# Fitting a nanobody to a cupin surface

Prolines offer nonpolar rings but no backbone hydrogen-bond donor, while acidic side chains are costly to bury without polar partners. The site on this target, a Cupin type-2 domain-containing protein from Pseudomonadota, presented a nanobody with both side by side.

Target sequence: MKRPGAIPTVQIDNERVKVTEWRFPPGGETGWHRHSMDYVVVPMTTGPLLLETPEGSVTSQLTRGVSYTRPEGVEHNVINPSDTEFVFVEIEIKAA

Starting nanobody: EVQLLESGGGEVQPGGSLRLSCAASGFTISEYGISWYRQAPGKQREWVSTIFRSGMTLYAESVKGRFTISRDNAKNTLYLQMSSLRAEDTAVYYCARLKTTVVLLPLTDESYVWGQGTLVTVKP

In silico complex, binder last:
């Protein structure tokens, strides 16, 4: 089967930031990608997150409203491993 | 035993409408995220739409605005109302849920409970 794709909605895209909401169906994935910018993740839901990375799979727990940041260069595939809606907002920080 | 049974497929002209049904047994449909998938000839099965326990819905871009997922909790039945049908919508349509509420990789067909499918043919 083809894994379902997560649904991006761009909310802001200006000279300073790009803000994208990501909504995941059950088993949905972003697809493998490399981040070209530093970014902040703001979870809108609480639940498990599964990451495929060059070093293997990692399970994490995201909590609604508990933001975190990651540097440019992170490379992974992000997966909703549950049957509940999983949503986060991604804020990509453009170089000044 | 958890089972899903699709019905309502058939032949339709381009621009036409159909409503698919998925009768669930062995579980309460409102307690799970439930999805529609489809498989066109020679292609991999692809996700179409989901309704979550909360009642929130999500659609693949290719069907957004044309298809509506819903459920009738009293009948324990999932629906897919399809409108503005196109040739590329020709497929066997399946309803599915994850076997467990959280799965680990690899995510495969075996991670899901599937119905038998119902064929939708949009005439050329």
């Amino acid at each position: 089967m083809k894994r379902p794709g997560a649904i991006p909605t761009v909310q802001i895209d200006n000279e300073r930031v790009k803000v994208t909401e990501w909504r995941f169906p059950p088993g949905g994935e972003t697809g493998w990608h490399r981040h070209s910018m530093d970014y902040v993740v703001v979870p809108m839901t609480t639940g498990p997150l599964l990451l495929e990375t060059p070093e293997g799979s990692v399970t994490s727990q995201l909590t609604r409203g508990v933001s975190y940041t990651r540097p440019e260069g992170v490379e992974h595939n992000v997966i909703n491993p549950s049957d509940t809606e999983f949503v986060f907002v991604e804020i990509e920080i453009k170089a000044a | 035993e958890v089972q899903l049974l699709e019905s309502g497929g058939g032949e339709v002209q381009p621009g036409g409408s159909l409503r698919l049904s998925c009768a669930a047994s062995g579980f309460t449909i409102s307690e799970y995220g439930i999805s529609w998938y489809r498989q066109a000839p020679g292609k991999q099965r692809e996700w179409v739409s989901t309704i979550f326990r909360s009642g929130m819905t999500l659609y693949a871009e290719s069907v957004k605005g044309r298809f509506t997922i819903s459920r009738d909790n009293a009948k324990n039945t999932l629906y897919l109302q399809m409108s503005s049908l196109r040739a590329e919508d020709t497929a066997v349509y399946y309803c599915a849920r994850l076997k467990t509420t959280v799965v680990l990789l690899p995510l495969t067909d075996e991670s899901y409970v599937w119905g038998q499918g119902t064929l939708v043919t949009v005439k050329p």

All structures and binding effects here were computed, and would need experiments to confirm them. Numbering is sequential along each chain, not by an antibody scheme. Each mutant was made from the baseline, the best nanobody up to that point, and compared with it.

## CDR contacts around the proline and acidic loops

Introducing Phe52Thr in CDR2 and Val102Trp in CDR3 gave a large decline in predicted binding. The binder's Phe52 had lain against target Pro25, Pro26, Thr84 and Glu85, and its Val102 against target Pro48, Pro81 and Ser82. The mutant could not be placed reliably. Either the lost ring or the added bulk might have been responsible.

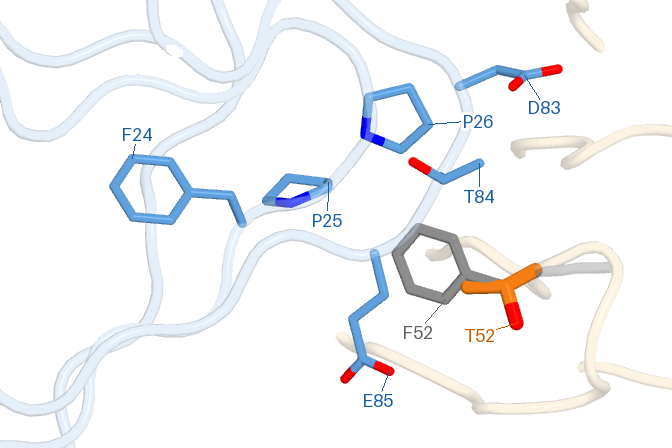
Phe52Thr overlaid on the earlier pose, with the old side chain gray, the new one orange, and target residues including Pro25, Pro26 and Glu85 blue. These views use one predicted model apiece and draw its polar contacts as dashes; the description keeps to bonds found in a majority of the models.

With Thr101Lys and Asp109Glu, both in CDR3, the binder was predicted to be tighter than the baseline. Lys101 kept threonine's packing and backbone-to-backbone hydrogen bond with target Asp83, and its positive charge may have suited that acidic neighbor. Glu109 stayed against target Met1 and gained a hydrogen bond to its backbone, while binder Arg45 also settled against Met1. Both swaps were carried forward.

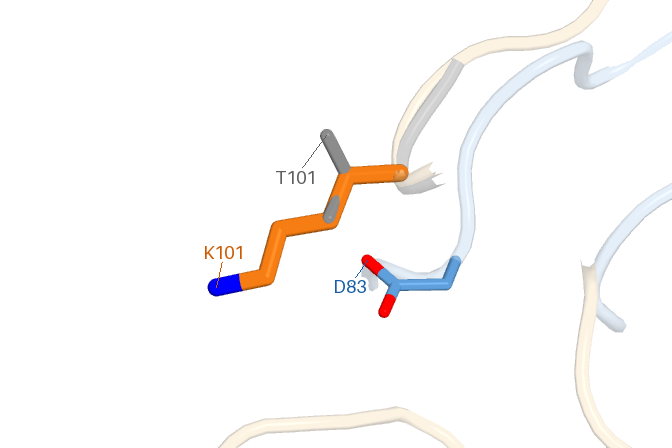
Thr101Lys beside target Asp83.

Following Tyr32Asn and Phe52Val, the modelled complex was much less stable. Binder position 32, in CDR1, only grazed target Asp83 with either side chain. Val52 reached target Pro26 but lost Pro25, Thr84 and Glu85. Hydrogen bonds from binder Gly33 to target Asp83 and from binder Ser54 to target Glu85 also vanished, as did the Arg45 packing on target Met1. Valine was probably too small to replace the ring, though it was not tested alone.

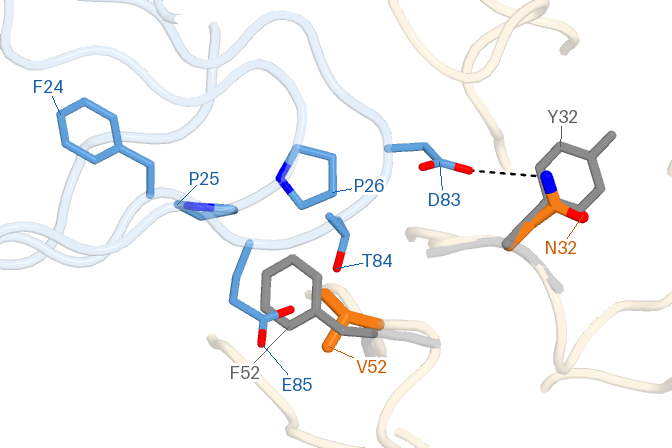
Phe52Val and Tyr32Asn near target Pro25, Pro26, Asp83 and Glu85.

## The flanking strands and central loops

Leu58Trp and Leu105Thr within the binding region strongly disfavored predicted binding. In CDR2, Leu58 had touched target Ile7, Arg23, Phe24 and Pro25; in CDR3, Leu105 had covered target Leu50, Glu52 and Ile79. No dependable arrangement emerged, so crowding by tryptophan and lost packing from threonine remained only possibilities.

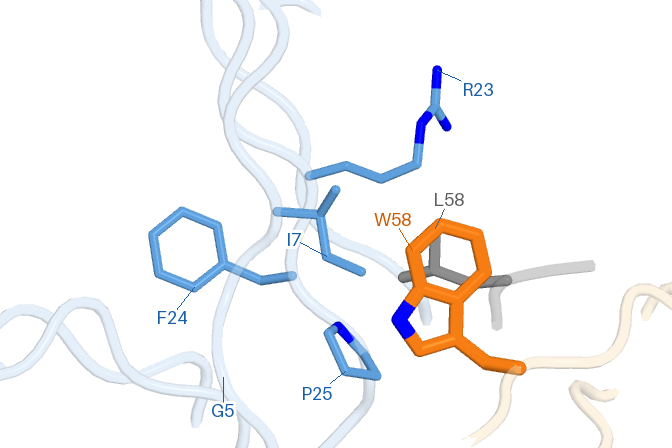
Leu58Trp among target Ile7, Arg23, Phe24 and Pro25.

For Phe52Lys with Arg53Asn, the prediction was that binding went sharply down. These swaps removed both the aromatic ring beside the target's prolines and the salt bridge from binder Arg53 to target Asp83. No trustworthy complex was found, and either loss could have mattered.

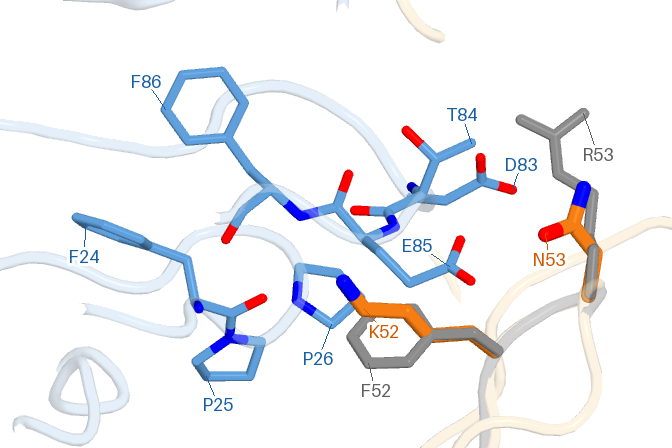
Phe52Lys and Arg53Asn superimposed on the earlier pose, near target Pro25, Pro26, Asp83 and Glu85.

Introducing Phe52Lys with Glu109Ile brought a steep fall in computed binding. Isoleucine lacks the polar side chain of Glu109, which had hydrogen-bonded to target Met1, and the mutant's placement was uncertain. Despite the target's nearby acids, a flexible, charged lysine seemed a poor substitute for phenylalanine's flat face.

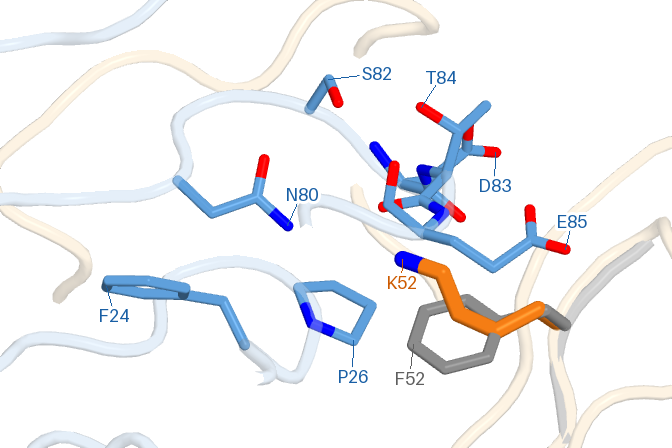
Phe52Lys laid onto the earlier pose beside target Pro26, Asp83, Thr84 and Glu85.

The mutant carrying Gly33Lys and Leu58Val was expected to be far looser than the baseline. The backbone of binder Gly33 had hydrogen-bonded to target Asp83, a close approach that might leave little room for a side chain. Valine also shortened the reach toward target Ile7 and Arg23. Without a reliable model, neither explanation could be checked.

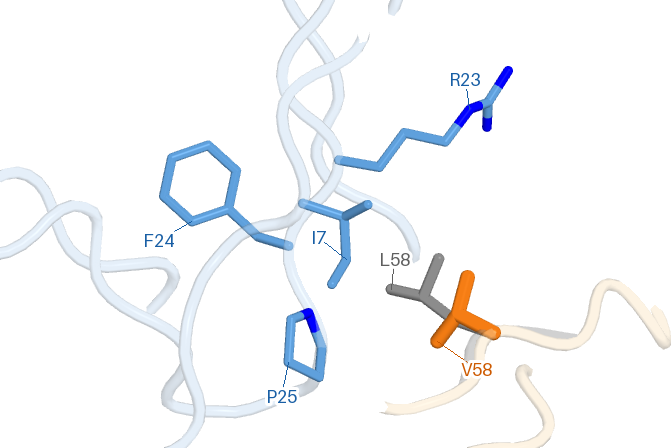
Leu58Val overlaid on the earlier pose near target Ile7, Arg23, Phe24 and Pro25.

After Leu98Met and Val102Tyr, the complex was predicted to be far less stable. In CDR3, Leu98 had rested on target Pro26, Ser82 and Asp83, and Val102 on target Pro48, Pro81 and Ser82. The new geometry was unresolved. Like tryptophan earlier, tyrosine may have been too large for position 102, but each came with a second swap.

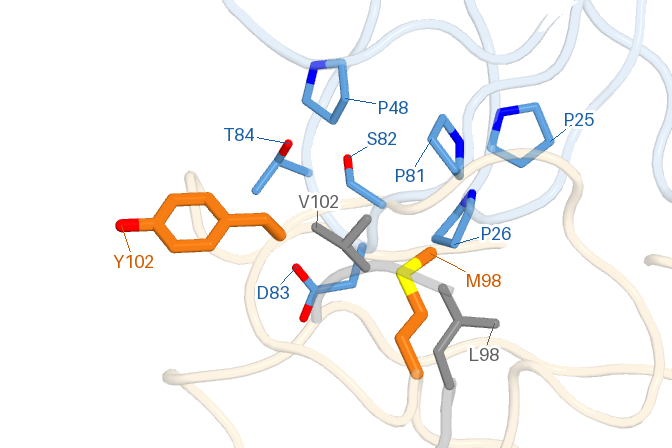
Val102Tyr and Leu98Met set onto the earlier pose, with target Pro26, Pro48, Pro81 and Ser82.

Met56Ser and Leu105Glu in the binding loops favored binding in the model. In CDR2, Ser56 replaced methionine's packing against target Glu85 with a hydrogen bond, a natural pairing of hydroxyl and carboxylate, while binder Ser54 lost its own bond to that residue. Glu105 gave up leucine's packing and merely brushed target Leu50, and binder Leu107 gained a backbone hydrogen bond to target Arg3. The polar gains may have outweighed the lost packing. Both swaps entered the baseline.

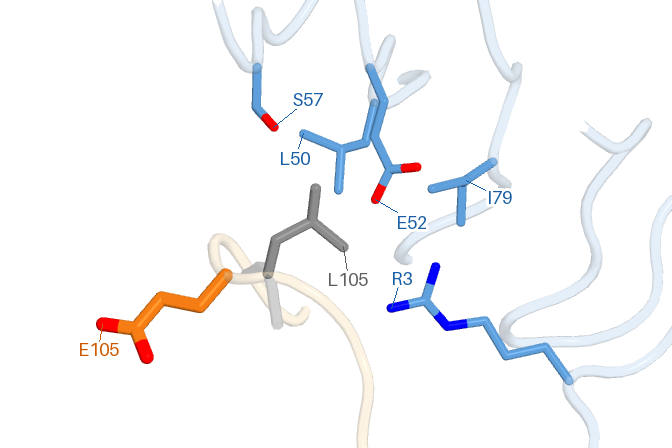
Leu105Glu near target Arg3, Leu50, Glu52 and Ile79.

The call for Gly33Tyr with Thr50Val was that predicted binding dropped greatly. Binder Thr50 had contacted target Pro26, and Gly33 had bonded to target Asp83. Valine is close to threonine in size, making the bulky tyrosine the likelier suspect, although no credible structure was available to show it.

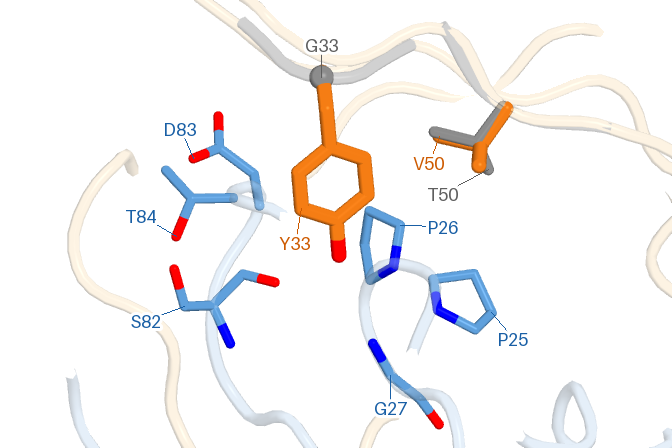
Gly33Tyr and Thr50Val placed on the earlier pose near target Pro26 and Asp83.

Introducing Gly33Arg and Thr50Ile produced a large loss of predicted binding. Arginine might in principle have paired with target Asp83, and isoleucine with target Pro26, but the mutant found no convincing fit. All three replacements for Gly33 were consistent with a shortage of space, though none was made alone.

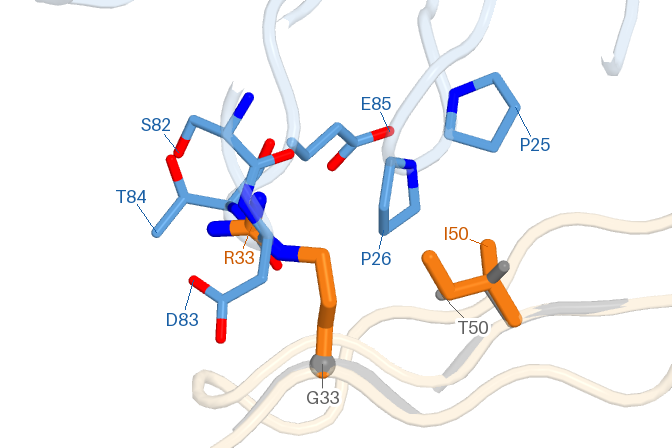
Gly33Arg and Thr50Ile overlaid on the earlier pose near target Pro26, Asp83 and Glu85.

With Leu98Lys and Glu105Met, the binder was computed to be much looser than the baseline. Lys98 still touched target Pro26 and Asp83 and now hydrogen-bonded to the backbone of target Ser82. Met105, like glutamate, hardly reached target Leu50. These contacts did not explain the loss; partly burying lysine's charge was one possible cost.

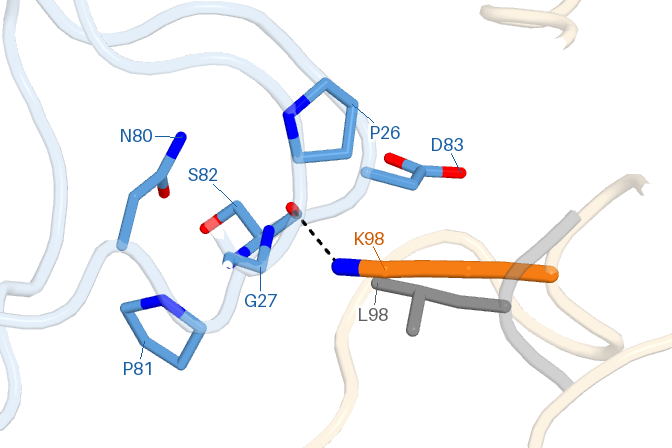
Leu98Lys among target Pro26, Ser82 and Asp83.

## The target's N-terminal segment and its neighbors

Following Tyr59Pro and Tyr112Leu, the predicted complex was much less stable. Binder Tyr59 had only skimmed target Ile7, whereas Tyr112 had leaned on target Met1. The binding mode was uncertain: proline might have distorted the CDR2 backbone, or leucine might have weakened the CDR3 contact.

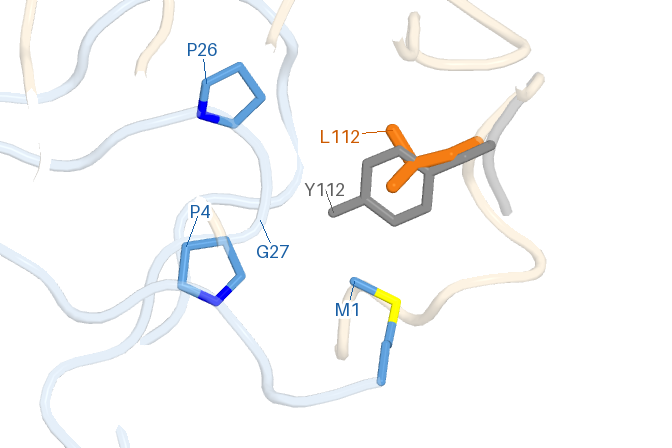
Tyr112Leu superimposed on the earlier pose near target Met1, Pro4, Pro26 and Gly27.

Leu107His alone, within CDR3, favored predicted binding. Histidine kept the backbone hydrogen bond to target Arg3 and the contact with target Gly27, and added both packing and a hydrogen bond to the backbone at target Pro81. Its flat, polar ring appeared to serve two purposes where leucine's side chain served one. Binder Leu104 also gained contact with target Pro81, and binder Pro106 with target Leu50 and Ile79, while some packing elsewhere on target Met1, Pro4 and Pro26 was lost. The swap was kept.

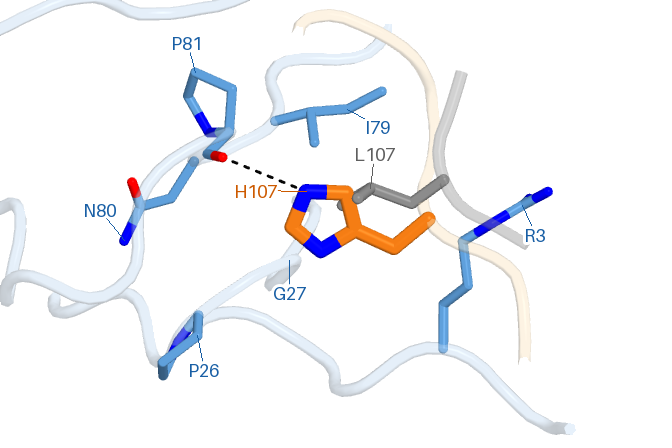
Leu107His beside target Arg3, Gly27 and Pro81.

For Tyr112Leu alone, computed binding was far down. In this baseline, Tyr112 both touched target Met1 and hydrogen-bonded to the backbone of target Pro26. The mutant bound in a different orientation, with Leu112 against target Glu55. Tyrosine's ring and hydroxyl therefore probably helped hold the nanobody in place.

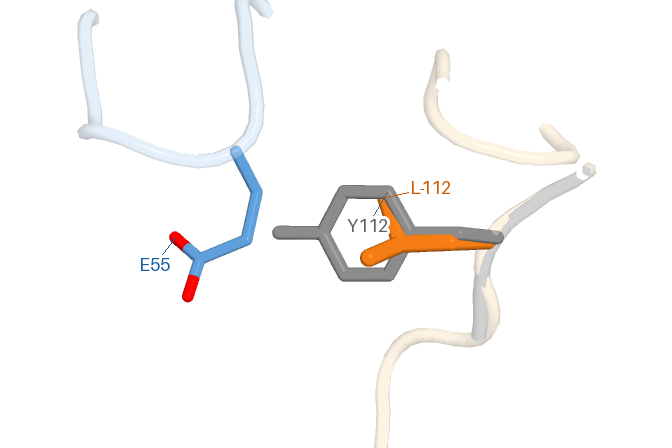
Tyr112Leu near target Glu55, with the old binder laid onto the new pose.

Introducing Glu109Asp gave essentially no shift in predicted binding. The shorter acid preserved both the packing against target Met1 and the hydrogen bond to its backbone, and the baseline kept Glu109. This hinted that Lys101 mattered more in the earlier paired gain, although the surrounding sequence had since changed.

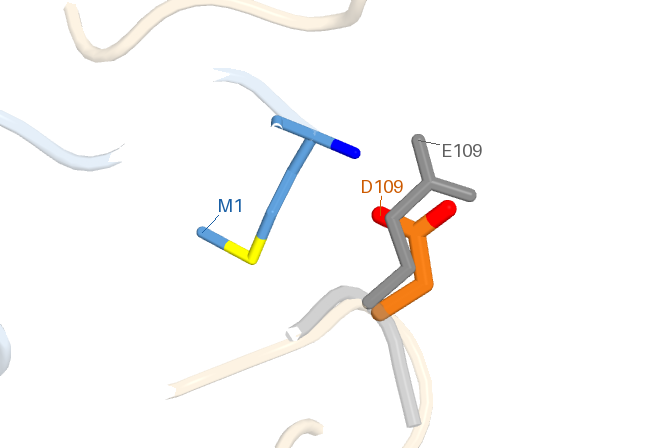
Glu109Asp beside target Met1.

## The whole interface

The best design combined Met56Ser, Thr101Lys, Leu105Glu, Leu107His and Asp109Glu. It was predicted to bind far better than the starting nanobody, through a confidently modelled interface.

Final sequence: EVQLLESGGGEVQPGGSLRLSCAASGFTISEYGISWYRQAPGKQREWVSTIFRSGSTLYAESVKGRFTISRDNAKNTLYLQMSSLRAEDTAVYYCARLKTKVVLEPHTEESYVWGQGTLVTVKP

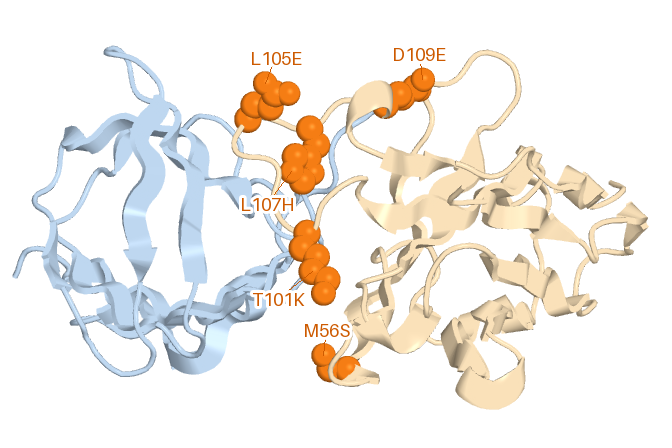
The final complex, with the target pale blue, the binder pale orange and side chains that differ from the start as orange spheres.

The predictions favored a binder that covered the target's prolines while hydrogen-bonding to its backbone and acids. Single swaps gave the clearest evidence: histidine at binder position 107 against target Pro81, tyrosine at 112 between target Met1 and Pro26, and either acid at 109. Paired swaps suggested an aromatic ring at binder position 52, glycine at 33, moderate aliphatic side chains at 58, 98 and 102, positive residues at 53 and 101 near target Asp83, and a small hydroxyl at 56 for target Glu85. Position 105 did not need to be hydrophobic.

The predictions disfavored leucine at 112 and, with less certainty about individual blame, loss of the ring at 52, bulk at 33 or 102, and a positive charge at 98.